Client: The target is a bacterial NIPSNAP family protein, or possibly one domain of it. Where does my nanobody sit on it?

Target: MIVDVRTYDIVPRKMKTYLSLFEEYALPVLRDYIGEPLGYFVVEHGTLNQVVHMWGYESLADLEEKRQAREADPRWDEYLSKSEGLVASQNNKLCRPTNWSSVK

Starting nanobody: QWQLVESGGGLVQAGGSLRLSCTASGFIFESSMMGWYRQTAGNEREWVAFIHPDGKTKYADSVEGRFTISRDNAKNTVYLQMNSLKPEDTAVYYCAAKEVRRRSRRRRQYWGQGTPVTVSS

Predicted complex (target, then binder):
Amino acid sequence: MIVDVRTYDIVPRKMKTYLSLFEEYALPVLRDYIGEPLGYFVVEHGTLNQVVHMWGYESLADLEEKRQAREADPRWDEYLSKSEGLVASQNNKLCRPTNWSSVK
Amino acid sequence: QWQLVESGGGLVQAGGSLRLSCTASGFIFESSMMGWYRQTAGNEREWVAFIHPDGKTKYADSVEGRFTISRDNAKNTVYLQMNSLKPEDTAVYYCAAKEVRRRSRRRRQYWGQGTPVTVSS
């Protein structure tokens, strides 16, 4: 398994809007192509206006195949259009679990 | 060169039916997500139905149960059967294709020129 750990900075005062659009428009598409997130969190202390979320894949090839299928789906284009301007910056880390991780 | 050519649009009474066809020229049809979009005056183009290369379909809530999308890979043609038409379905309908597998860093989406559909009350 590889884990894509993503951190998004949401434009101030737009967190409720972002989460609502994600749940309505993004999540059904992600479930169809990728599956459930390993976790999806709003940062309560530390860097405000931030989400941290993680997604599991069998391999880099699996990640690329699933992302390509998602991006061909018109519903993903709809989500990207509706959420335009809500994510100020983003980064990700591609990780492998340790042997003692509960996710491995 | 990619081309998408729509046909089958026209004027129909409410409650009636139309069948739209879209024929693709090019070699990516079998591996492409095929779909129909529509646009009313003053509004953004919205997706209506799409069909994956493996045959799986999805419909916008406003048309589910009334419209059926299908594809014939041998003829490079996608169809939209529109039943129980309503005045609200009046729009220009566009055929679209998007490669599922990326050939380059840019994924291309291709559009037809559109076919007008008018549903009279």

Consultant: On a largely helical patch, where the target's Ala72 and Pro74 offer nonpolar surface among charged residues such as Asp32, Glu71, Arg75 and Asp77. All structures and binding outcomes here are computed estimates, not measurements. Numbering runs sequentially along each chain.

Client: The binder's Met33, in CDR1, touches target Ala72 and Asp73, while Lys56, in CDR2, has no steady partner. Is Met33Leu/Lys56Leu tolerated without loss of affinity?

Consultant: Yes, predicted affinity even improves, so both edits carry forward. Leu33 meets target Ala72 and Pro74, and Leu56 lies against target Asp32 and Tyr33. Binder His52 also reaches that tyrosine, and Arg102's backbone hydrogen-bonds to target Gln68. The added packing probably helps, but neither edit is isolated.

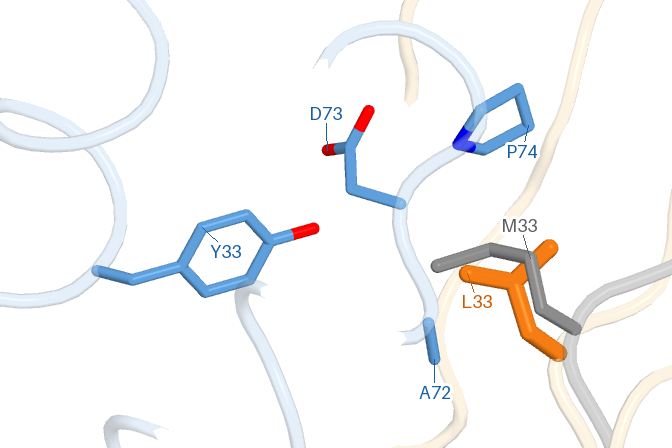
Met33Leu, old side chain gray and new orange, with target Ala72, Asp73 and Pro74 in blue. In every panel, a dashed line is a polar contact in that particular model; the description keeps to bonds found in a majority of the models.

Client: Phe50, in CDR2, rests on target Asp73, Pro74 and Arg75; Arg102, in CDR3, makes that backbone bond. Does Phe50Ala/Arg102Thr outperform the best design so far?

Consultant: No, it is predicted to do far worse, with no reliable placement. Alanine may leave a hollow where the ring was.

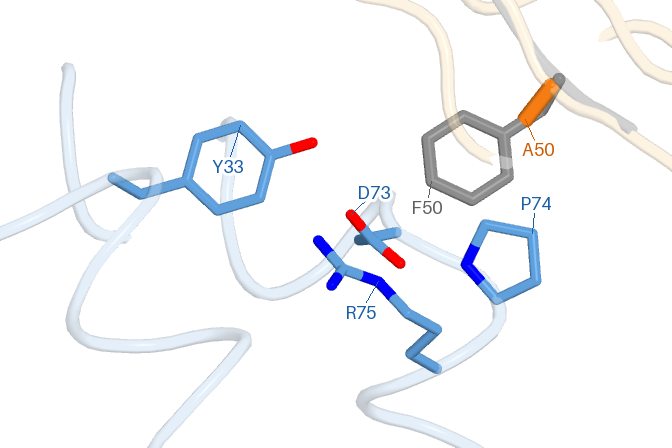
Phe50Ala overlaid on the earlier pose, with target Asp73, Pro74 and Arg75.

Client: Arg107, in CDR3, hydrogen-bonds to target Gln68, touches Ala72 and forms a salt bridge with Glu71. Suppose it changes along with that ring, as Phe50Thr/Arg107Tyr?

Consultant: Binding is expected to weaken greatly, and no convincing complex emerges. Threonine covers less surface, and bulky tyrosine may fit poorly beside target Glu71; either could be responsible.

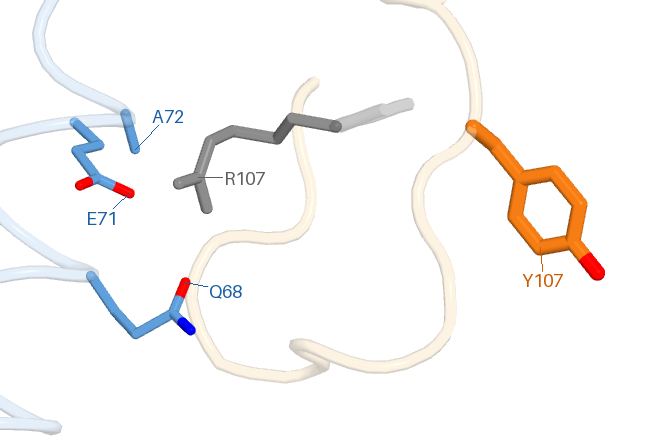
Arg107Tyr overlaid on the earlier pose, with target Gln68, Glu71 and Ala72.

Client: Lys58, in CDR2, pairs with target Asp32 but lies against the like-charged Arg75. Lys98, in CDR3, pairs with target Asp77 and bonds to Ala72's backbone. Is Lys58Asn/Lys98Trp tolerated?

Consultant: No, predicted affinity drops. The binder shifts, with Asn58 hydrogen-bonding to target Tyr33 and binder Trp98 leaning on target Pro74. Binder Arg107 takes over Asp77, while Val100 leaves target Ala69 and Ala72. The new contacts apparently cannot replace the lysines' salt bridges and the lost packing.

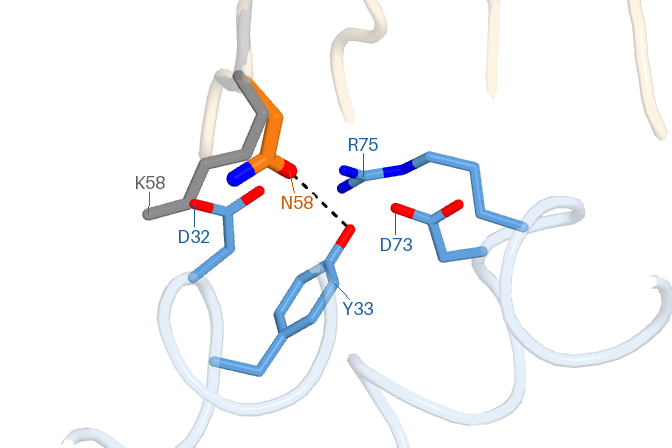
Lys58Asn with target Asp32, Tyr33 and Arg75, the old binder overlaid on the new pose.

Client: Leu33 touches target Ala72 and Pro74, and Arg101, in CDR3, only grazes target Glu64 and Gln68. Does Leu33Met/Arg101Tyr outperform the best design so far?

Consultant: No, they are predicted to perform alike, so neither edit is kept. Met33 returns to target Ala72 and Asp73, and Tyr101 settles against target Glu65 and Gln68. The edits may be neutral or may cancel out.

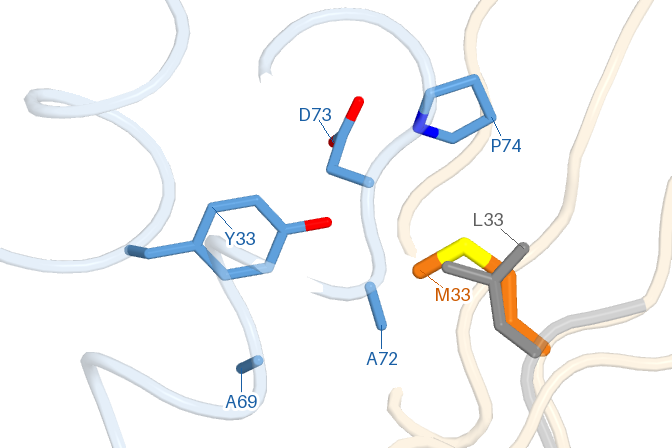
Leu33Met beside target Ala72, Asp73 and Pro74.

Client: Arg102 and Arg107 both bond to target Gln68, and Arg107 also pairs with Glu71. What would Arg102Ser/Arg107Pro do to binding?

Consultant: It is predicted to weaken severely, with no settled pose. Proline cannot donate a hydrogen bond and may distort the loop.

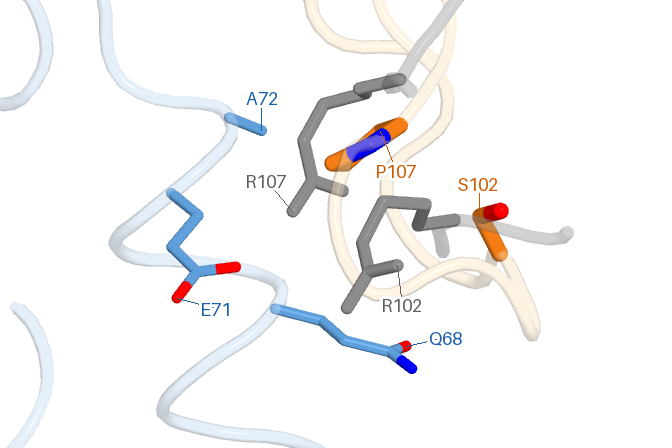
Arg107Pro and Arg102Ser, with target Gln68, Glu71 and Ala72.

Client: CDR1's Glu30 has no lasting contact, while Leu33 meets target Ala72 and Pro74. Is Glu30Arg/Leu33Met tolerated?

Consultant: No, predicted affinity declines. Arg30 finds no partner either, and Met33 again trades target Pro74 for Asp73. Branched leucine may fit the proline better, though the charge reversal could also matter.

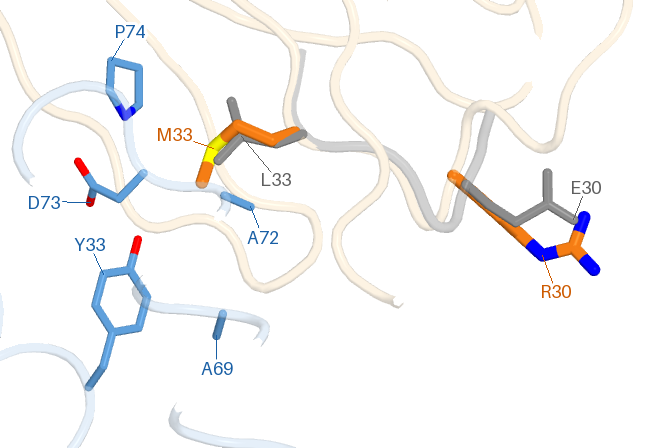
Leu33Met and Glu30Arg, with target Ala72, Asp73 and Pro74.

Client: Lys98 pairs with target Asp77, and Val100 covers target Ala69 and Ala72. Does Lys98Ile/Val100Asn beat the best design so far?

Consultant: No, computed binding is far poorer, and the binder's position uncertain. Isoleucine cannot form the salt bridge, and polar asparagine probably suits the alanine methyl groups poorly.

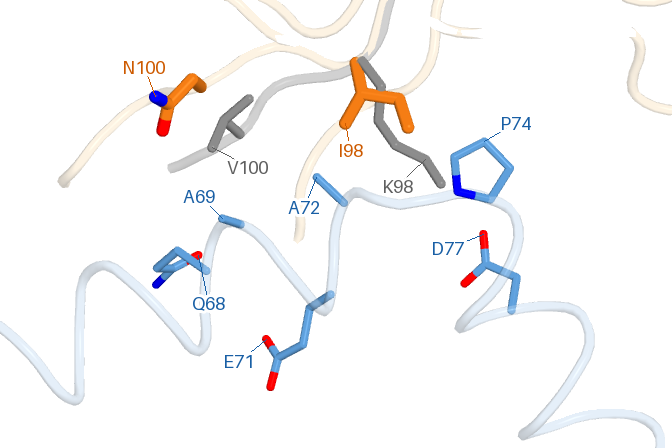
Lys98Ile and Val100Asn overlaid on the earlier pose, with target Ala69, Ala72 and Asp77.

Client: Lys58 sits by target Asp32 and Arg75, while CDR3's Glu99 just brushes target Ala72. Suppose Lys58Glu/Glu99Tyr is introduced?

Consultant: Modelled binding weakens sharply, with no trustworthy arrangement. Glutamate might suit Arg75 but probably repels Asp32. The bulky tyrosine may contribute too.

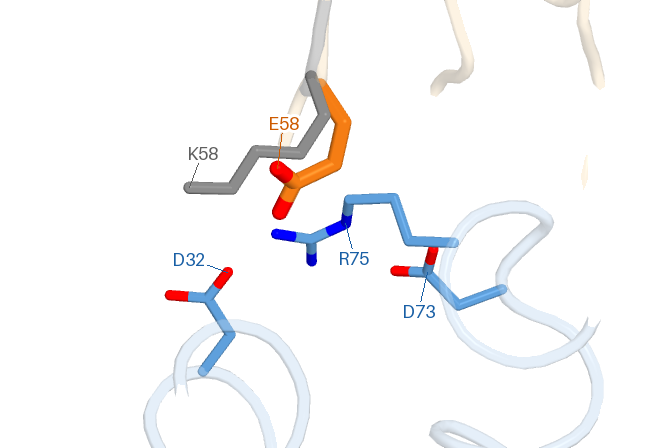
Lys58Glu overlaid on the earlier pose, with target Asp32 and Arg75.

Client: Phe50 covers target Pro74, and Arg102's backbone bonds to target Gln68. Is Phe50Met/Arg102Lys tolerated?

Consultant: No, expected affinity falls steeply, and no dependable pose appears. Lysine retains both charge and backbone, so suspicion falls on flexible methionine replacing a flat ring.

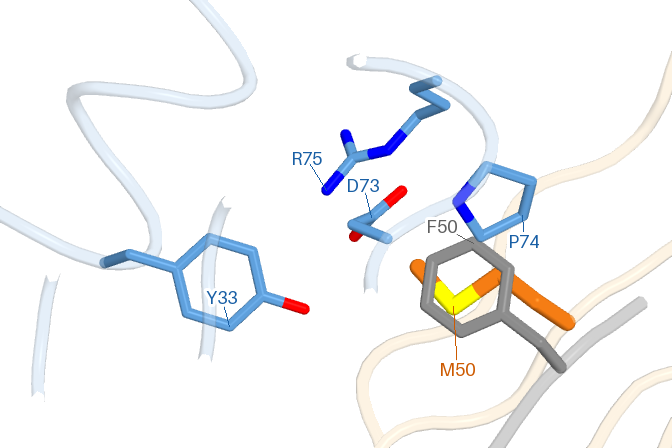
Phe50Met beside target Asp73, Pro74 and Arg75.

Client: Arg101 skims target Glu64 and Gln68, whereas Arg107 engages target Gln68, Glu71 and Ala72. Does Arg101His/Arg107Asn outperform the best design so far?

Consultant: No, it is predicted to fall far behind, without a clear docking position. Asparagine may be too short to reach Glu71.

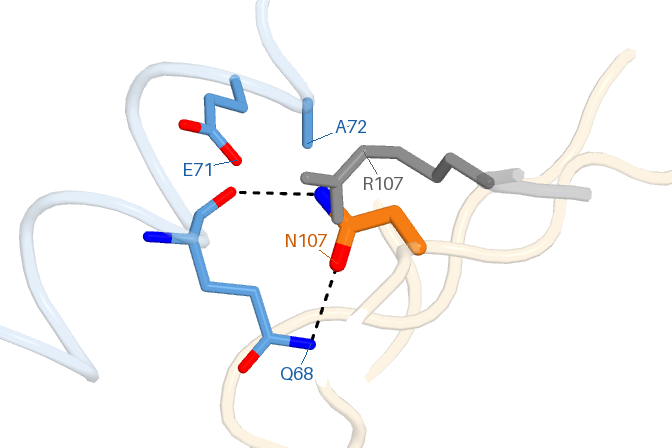
Arg107Asn beside target Gln68, Glu71 and Ala72.

Client: Suppose Arg101Tyr/Arg105Gly changes that lightly engaged Arg101 and a CDR3 arginine with no steady contact?

Consultant: Predicted binding improves, and both edits carry forward. Tyr101 rests against target Glu65 and Gln68, while Gly105 has no stable partner. The ring may add useful packing, perhaps offset earlier by Leu33Met, or glycine may help the loop settle.

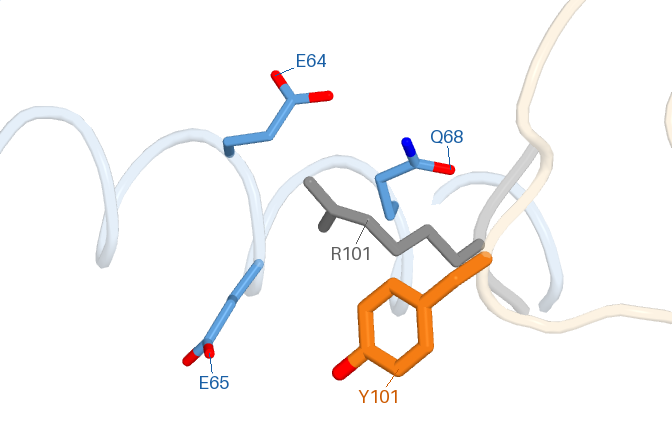
Arg101Tyr beside target Glu64, Glu65 and Gln68.

Client: Leu33 touches target Ala72 and Pro74, and Lys58 pairs with target Asp32. Is Leu33Phe/Lys58Tyr tolerated?

Consultant: No, predicted affinity plunges, with no credible complex. Phenylalanine may crowd the proline, and tyrosine gives up the salt bridge.

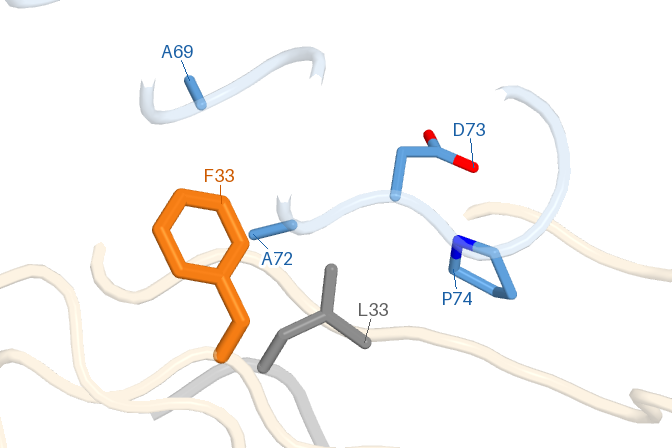
Leu33Phe beside target Ala72, Asp73 and Pro74.

Client: Tyr101 meets target Glu65 and Gln68, and Arg107 meets target Glu71 and Ala72. Does Tyr101Phe/Arg107Lys beat the best design so far?

Consultant: No, modelled binding is much worse. Phe101 keeps only target Gln68, and Lys107 makes no steady contact. Positive charge alone seems insufficient at 107, though the lost tyrosine hydroxyl may also matter.

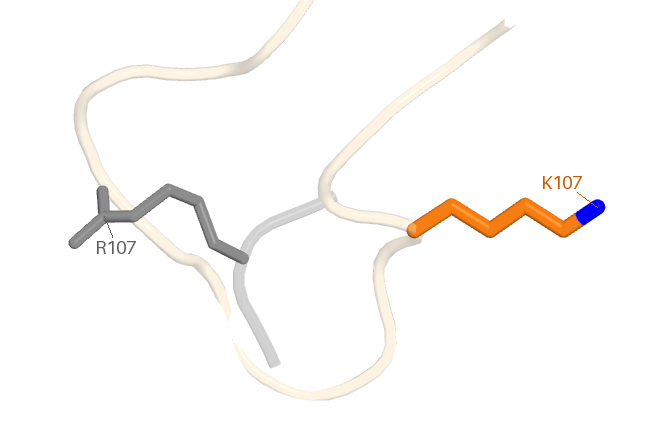
Arg107Lys, the old binder overlaid on the new pose, with no target residue near enough to draw.

Client: CDR2's His52 leans on target Tyr33, and Tyr101 on target Glu65 and Gln68. What would His52Phe/Tyr101Thr do?

Consultant: Binding is expected to weaken greatly, and the pose is unresolved. Phenylalanine may leave Tyr33 without a polar neighbor, and threonine probably loses the ring's packing.

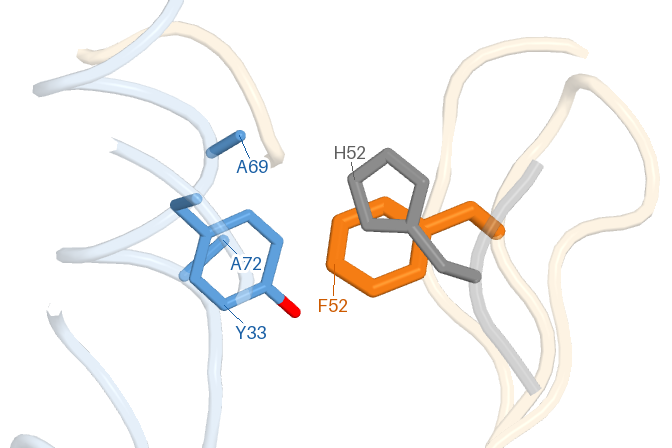
His52Phe beside target Tyr33, Ala69 and Ala72.

Client: With His52 on that same tyrosine and Arg107 paired with target Glu71, is His52Asn/Arg107His tolerated?

Consultant: Yes, predicted affinity even improves, and both edits are kept. Asn52 hydrogen-bonds to target Tyr33, while His107 bonds to target Glu71 and touches Gln68. Binder Arg102 gains a salt bridge with target Glu64, though Tyr101 leaves Glu65. Well-placed polar contacts probably outweigh the losses.

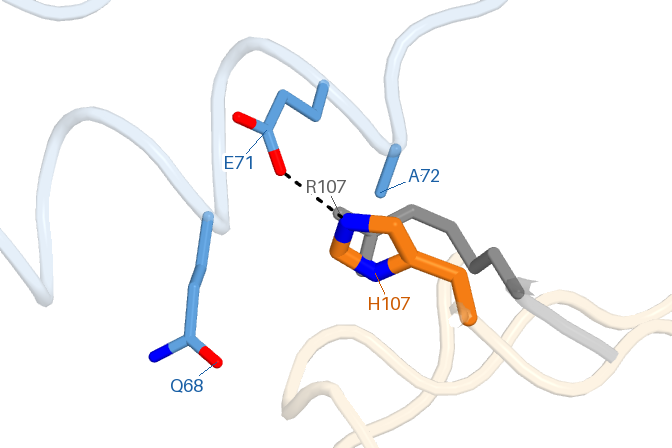
Arg107His beside target Gln68, Glu71 and Ala72.

Client: Lys58 still pairs with target Asp32, but Tyr101 now only grazes target Gln68. Does Lys58Trp/Tyr101Ala outperform the best design so far?

Consultant: No, it is computed to do far worse, with no reliable fit. Trading the salt bridge for a bulky ring seems the likelier cause.

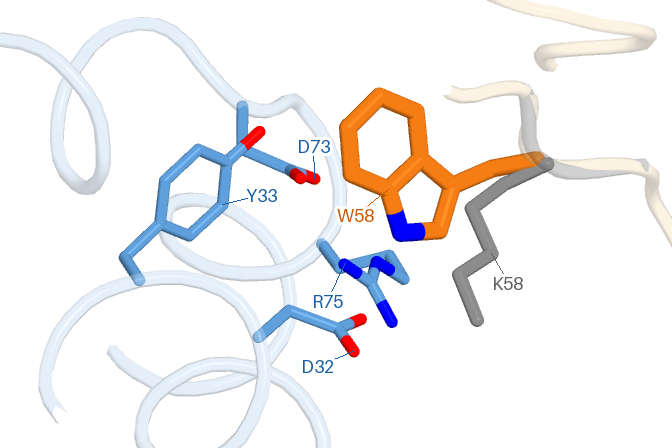
Lys58Trp overlaid on the earlier pose, with target Asp32, Tyr33 and Arg75.

Client: Leu33 and Phe50 both rest on target Pro74. Suppose Leu33Val/Phe50Ile is introduced?

Consultant: Predicted binding weakens greatly, leaving no convincing placement. The smaller, beta-branched side chains probably cover the proline poorly.

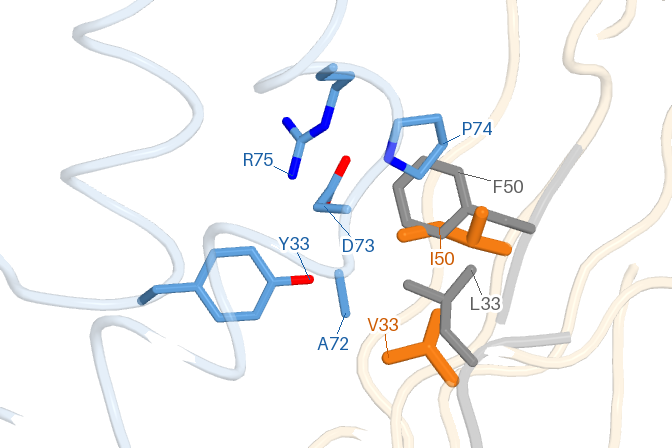
Phe50Ile and Leu33Val, with target Asp73, Pro74 and Arg75.

Client: Which design is best overall?

Consultant: Met33Leu/His52Asn/Lys56Leu/Arg101Tyr/Arg105Gly/Arg107His, which is predicted to bind far better than the start and has a confidently modelled interface.

Final nanobody: QWQLVESGGGLVQAGGSLRLSCTASGFIFESSLMGWYRQTAGNEREWVAFINPDGLTKYADSVEGRFTISRDNAKNTVYLQMNSLKPEDTAVYYCAAKEVYRRSGRHRQYWGQGTPVTVSS

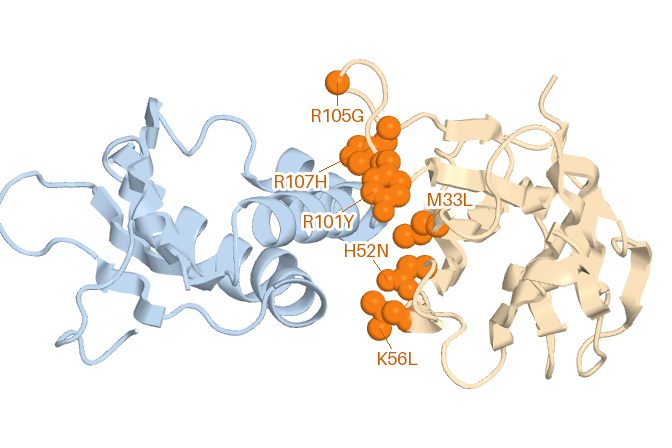
The final complex, target pale blue and binder pale orange, with side chains that differ from the start as orange spheres.

Client: What does this target want from a binder?

Consultant: The predictions favor nonpolar cover over target Pro74 from binder Leu33, Trp47 and Phe50, with Leu56 against target Tyr33 and Val100 against target Ala69. Around that, they favor positive side chains facing the target's acids: binder Lys58 with target Asp32, Lys98 with Asp77, and Arg102 with Glu64 and Glu71. Binder Asn52 and His107 supply hydrogen bonds to target Tyr33 and Glu71.

The edits come in pairs, so individual blame is tentative. Still, the predictions argue against removing the ring at binder position 50, replacing Lys58 or Lys98, making Leu33 bulkier or smaller, and assuming that any positive or polar side chain will serve at 107.